Designing a minibinder against a Micromonospora PqqD family protein

The target is a PqqD family protein from Micromonospora: MTRRVDVTSAVPSVRLDARLRRVGGELIVAGPDHEKAHGREPLTLSYTAEVIFRGIDGSRSLDRISDLVAADFEIPAEEIVDDVVELIDELVHAGVVEYLS

The starting binder is: MSEEERKKIVEEVRKILKKAVKEVKKELKNSKYPSARFLDVWAPISEILEELAKENGLDEEAKEELRKAVIKLIRED

All structures and effects on binding described here are computed, and none has been measured by experiment.

1. Together, S35D, A36Y and I71D seem to leave predicted affinity far lower. In the starting binder, the Ser35 backbone hydrogen-bonds to target Glu90, Ala36 grazes target Thr48, Ala49 and Asp83, and Ile71 rests on target Ile75 and Glu79. The variant cannot be placed reliably, so we can only infer the trouble: new carboxylates face an acidic surface, and tyrosine may be too large for its site. The starting design remains the parent, the one on which the next swaps are made.

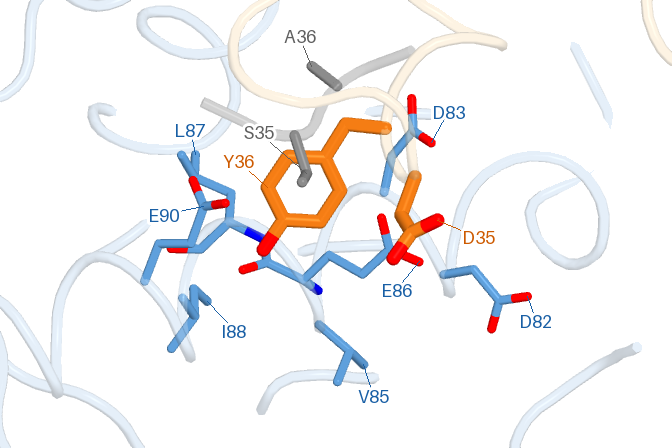
A36Y and S35D overlaid on the parent's pose near target Asp83, Glu86 and Glu90, with old side chains gray, new ones orange and target residues blue. Only one of the repeated predictions is pictured each time, with dashes for its possible hydrogen bonds; the discussion ignores those that don't recur across predictions.

2. With P34V, A36P and F38K, the binder is expected to bind more strongly. In its loop, Pro34 touches only target Leu43, whereas Val34 also reaches Leu45 and Glu90 and forms main-chain hydrogen bonds with Thr44 and Ser46, perhaps helped by the amide hydrogen that proline lacks. Binder Pro36 settles against target Thr48, Ala49, Ile52 and Asp83. In helix 2, Lys38 gives up the phenylalanine's packing against target Ile75, Glu79 and Ile80 but keeps the backbone bond to Asp83. A better-seated loop plausibly outweighs that loss, though no swap is tested alone. All three carry forward.

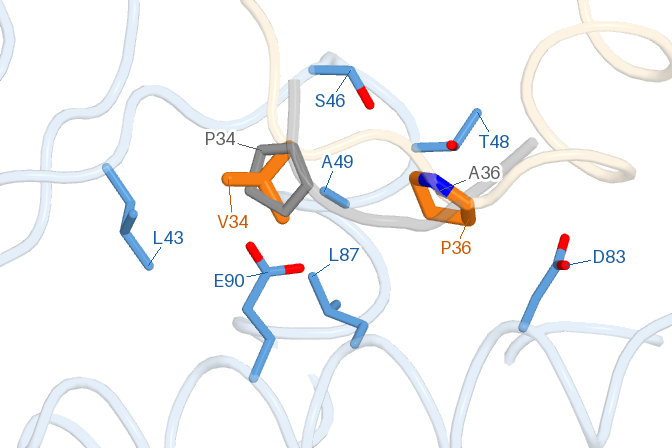
P34V and A36P beside target Leu43, Ser46, Thr48, Ala49 and Asp83.

3. When you put P36E, L39I and W42Q into the parent, predicted affinity falls sharply. Binder Pro36 and Leu39 together cover target Thr48, Ile52, Phe73 and Ile80, while Trp42 lies on target Ile75 and hydrogen-bonds to the Phe73 backbone. No dependable model of the new complex emerges, but polar replacements probably suit this largely nonpolar patch poorly. The parent stays.

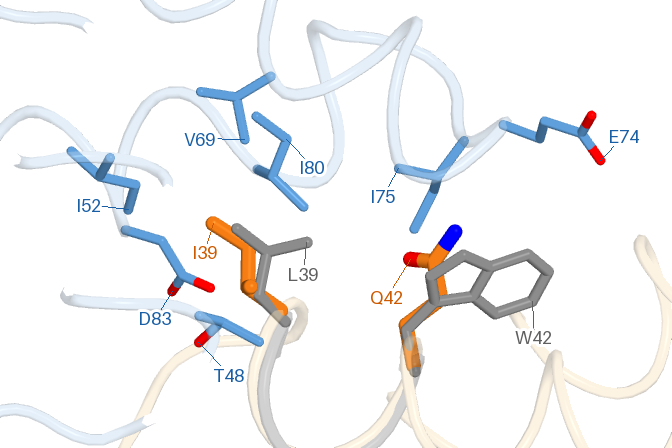
L39I and W42Q overlaid on the parent's pose near target Ile52, Ile75 and Ile80.

4. For R37Y, L39M and W42E, the computed effect on binding is strongly unfavorable. The parent's Arg37 holds target Asp83 through its backbone, and Leu39 and Trp42 supply hydrophobic packing. The variant's position is too uncertain to show what replaces these contacts. Trading an indole for a carboxylate on an acidic surface is a reasonable suspect, though the other swaps may contribute. None is kept.

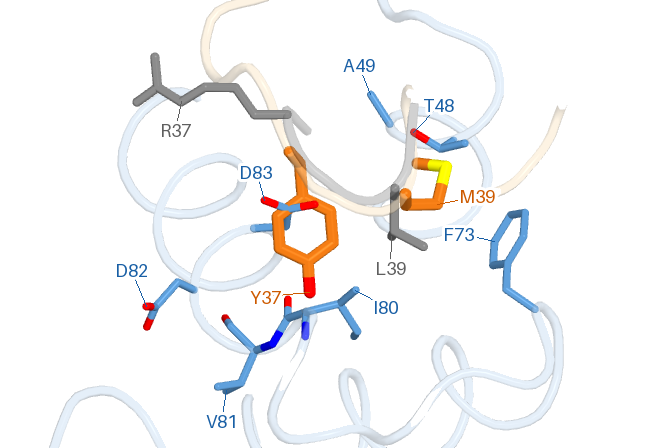
L39M and R37Y overlaid on the parent's pose near target Thr48, Phe73, Ile80 and Asp83.

5. It would seem that V34N lowers predicted affinity. Binder Val34 nestles against target Leu43, Leu45 and Glu90 and pairs with the backbone of Thr44 and Ser46, whereas Asn34 merely brushes Glu90. Asparagine could make the same main-chain bonds, so their loss suggests that a nonpolar side chain is what seats the loop. Valine stays.

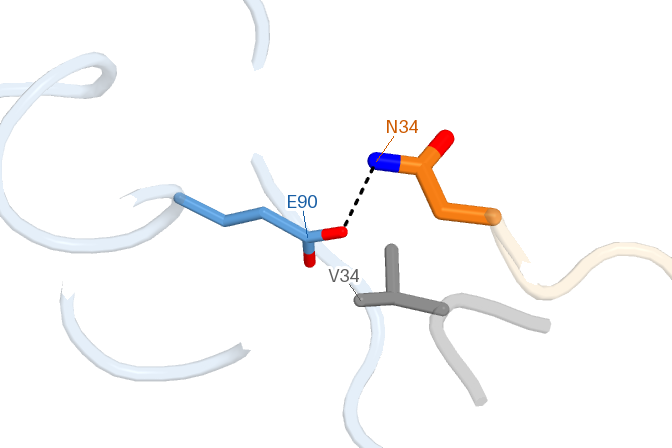
V34N beside target Glu90, with the parent overlaid on the variant's pose.

6. Edited by I45V, the binder is predicted to bind more strongly. Neither residue at this helix 2 position makes lasting contact with the target, so the contacts do not explain the gain. Val45 joins the parent.

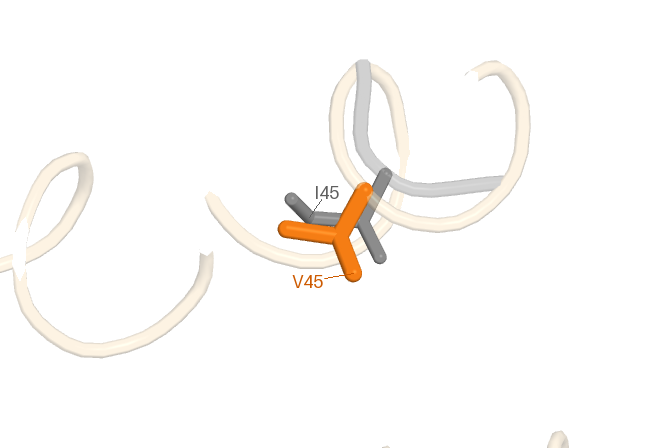
I45V in the binder, with no target residue near enough to draw.

7. When R37K, D40A and R75K go in, modelled affinity rises. Binder Asp40 hydrogen-bonds to target Ser46 and Thr48, while Ala40 only skims Thr48. Binder Lys37 stays peripheral, and Lys75 preserves the salt bridge to target Glu79. Meanwhile, binder Ser35 gains a hydrogen bond to target Ser46, and binder Lys38 gains one to the Glu79 backbone. Removing the aspartate may free Ser46 for the loop and ease charge repulsion, but this step cannot apportion credit. All three swaps are kept.

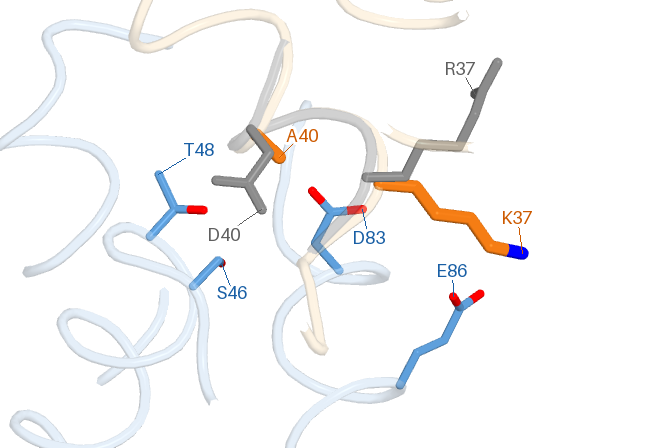
D40A and R37K beside target Ser46, Thr48, Asp83 and Glu86.

8. A40L has a strongly unfavorable predicted effect. Like alanine, binder Leu40 makes only glancing contact, here with target Ser46 and Thr48. Elsewhere, binder Tyr33 loses its packing on target Glu26, and binder Val34 loses both Leu43 and its backbone bond to Thr44. New contacts, including binder Trp42 against target Phe73, apparently do not compensate. The added bulk probably displaces the loop, and the parent keeps Ala40.

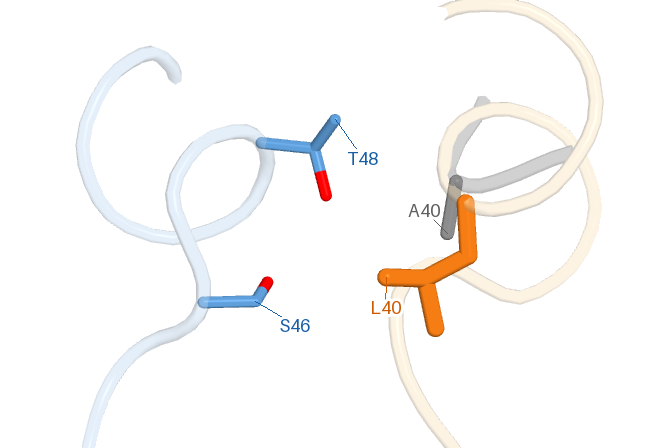
A40L beside target Ser46 and Thr48.

9. K37R appears to leave predicted affinity about where it was. Binder Lys37 lightly touches target Asp83 and Glu86, and the restored arginine makes a backbone hydrogen bond to the first and a salt bridge with the second. These bring no clear benefit, perhaps because water competes well for such polar partners. Lys37 stays.

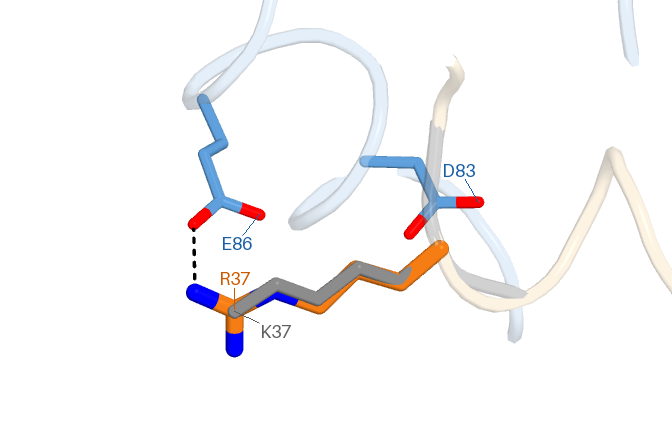
K37R beside target Asp83 and Glu86.

10. With V34L, the binder is expected to bind about as strongly as the parent. Its Leu34 keeps the main-chain bonds to target Thr44 and Ser46 and the contact with Leu45, and trades Leu43 for Leu87, Glu90 and Leu91. The site seems to accept either aliphatic side chain, in contrast to asparagine. The swap is not carried forward.

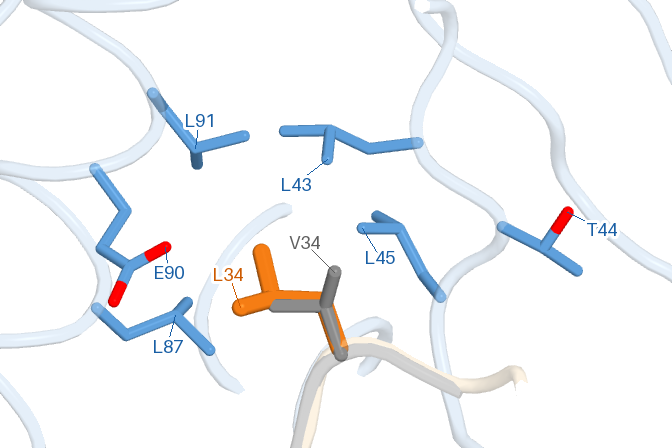
V34L among target Leu43, Leu45, Leu87, Glu90 and Leu91.

11. When you put Y33E into the binder's loop, predicted affinity holds. Tyr33 hydrogen-bonds to target Glu26 and lies against it, Thr44 and Ser46. Glu33 keeps only the Ser46 packing and brings a like charge close to Glu26, while binder Lys32 loses its salt bridge there. That this costs so little suggests the contacts around Glu26 carry little weight. The parent is unchanged.

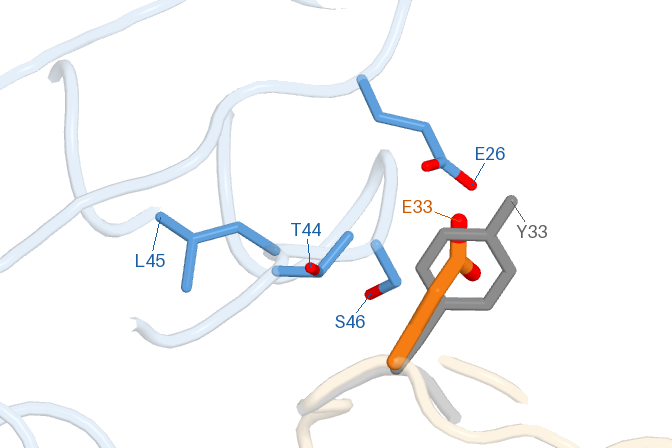
Y33E beside target Glu26, Thr44, Leu45 and Ser46.

12. For K18R, V34L and K38E, the computed effect is strongly unfavorable, and no trustworthy pose results. Binder Lys18, in helix 1, has no stable target contact, and V34L alone is neutral in step 10. Suspicion therefore falls on binder position 38, where lysine bonds to the backbone of target Glu79 and a glutamate would sit among Glu79, Asp82 and Asp83. That repulsion remains an inference, and all three swaps are dropped.

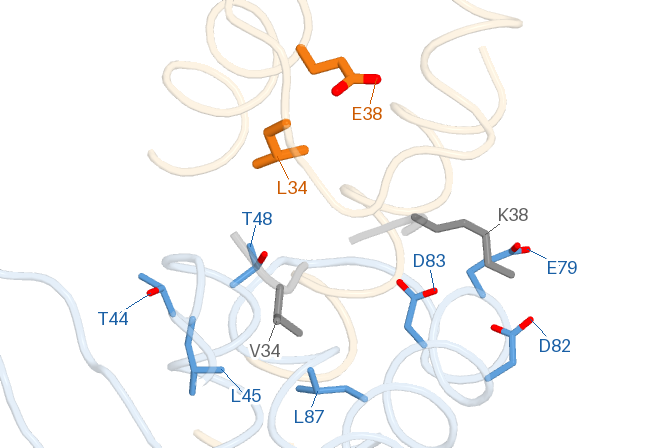
V34L and K38E overlaid on the parent's pose near target Leu45, Glu79, Asp82 and Asp83.

13. L39W would seem to leave modelled affinity far lower. Binder Leu39 fits among target Thr48, Ile52, Phe73 and Ile80. Tryptophan keeps these partners and the backbone bond to Asp83, and even reaches Val51 and Val69, but binder Ile71 in helix 3 comes off target Ile75. The larger ring may prop the two proteins apart, so touching more residues need not mean a better fit. Leucine stays.

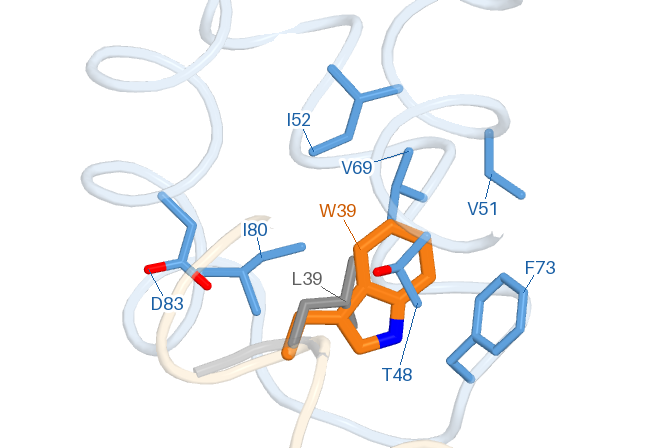
L39W among target Thr48, Val51, Ile52, Val69, Phe73 and Ile80.

14. Edited by Y33K, the binder is predicted to bind about as strongly as before. Its Lys33 covers target Glu26, Thr44 and Ser46 as tyrosine does, and forms a salt bridge with Glu26 while binder Lys32 loses its own. One ion pair seems simply to replace another, and the parent keeps Tyr33.

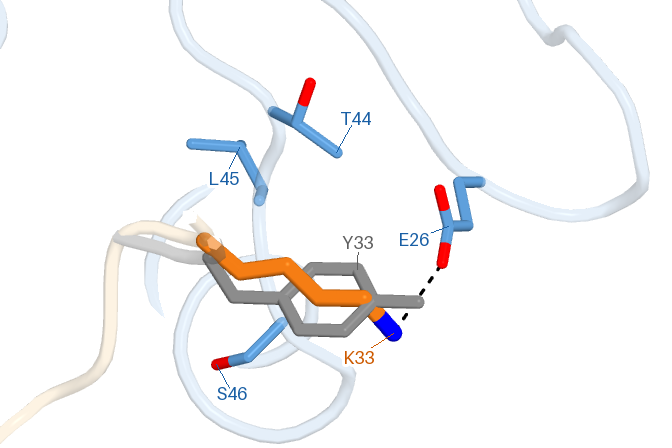
Y33K beside target Glu26, Thr44, Leu45 and Ser46.

15. When K32E goes into the loop, computed affinity holds. The salt bridge from binder Lys32 to target Glu26 disappears and Glu32 finds no steady partner, while binder Lys37 picks up a backbone bond to target Asp83. Pairing with Glu26 again looks dispensable. The swap is not kept.

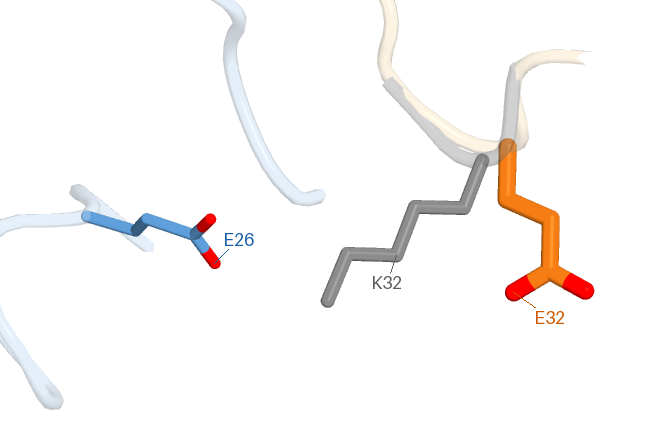
K32E beside target Glu26.

16. The combination of Y33K, K38R and A40G has essentially no predicted effect. Binder Lys33 again takes over target Glu26 from Lys32. Binder Arg38 keeps the lysine's hydrogen bonds and adds a salt bridge to target Glu79, and Gly40 grazes target Thr48 as alanine does. The result fits a preference for positive charge at 38 and little bulk at 40. The parent stands.

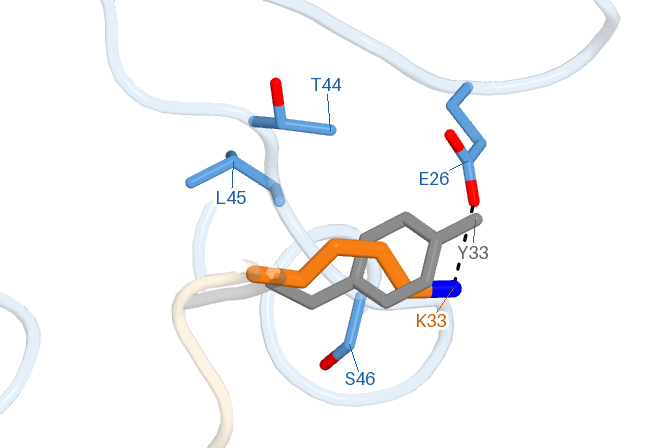
Y33K, one of this step's swaps, near target Glu26, Thr44, Leu45 and Ser46.

17. Y33Q seems to leave predicted affinity much where it was. Binder Gln33 retains the hydrogen bond to target Glu26 and lies against Leu45 and Ser46, while binder Val34 loses Leu45 and Lys32 its salt bridge. Position 33 thus appears to tolerate aromatic, acidic, basic and neutral polar residues alike. Tyrosine stays.

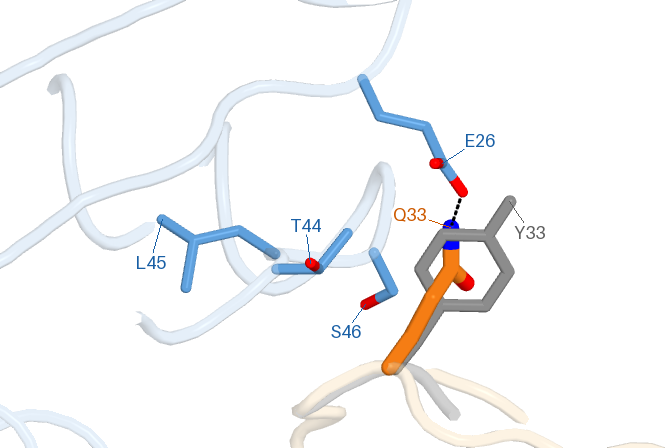
Y33Q beside target Glu26, Thr44, Leu45 and Ser46.

The best design is the parent from step 7, carrying P34V, A36P, R37K, F38K, D40A, I45V and R75K. It is predicted to bind far better than the start, and its interface is modelled with confidence.

Its sequence is: MSEEERKKIVEEVRKILKKAVKEVKKELKNSKYVSPKKLAVWAPVSEILEELAKENGLDEEAKEELRKAVIKLIKED

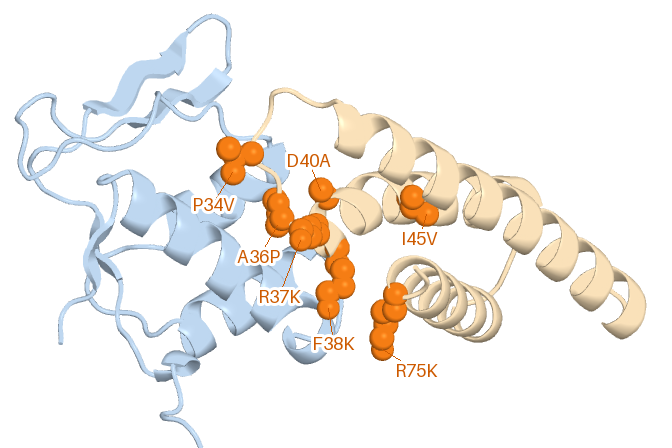
The final complex, with the target pale blue, the binder pale orange and side chains that differ from the start as orange spheres.

The predictions favor a binder that lays its loop along the backbone of target Thr44 and Ser46, with valine or leucine at binder position 34 and not the polar asparagine. The target's nonpolar patch around Ile52, Phe73, Ile75 and Ile80 is covered by binder Pro36, Leu39, Trp42, Ala43 and Ile71. Of these, only position 39 is changed on its own, and there leucine is much preferred to tryptophan. Beside target Glu79 and Asp83, the models favor backbone hydrogen bonds from helix 2 and accept lysine or arginine at binder positions 38 and 75. They also favor a small residue at 40 and, for unclear reasons, valine at 45, while 32 and 33 are forgiving. What they argue against is extra bulk at 39 or 40 and, less certainly because those swaps come in groups, polar replacements for Trp42 or new carboxylates facing the target's acidic stretch from Glu79 to Glu90.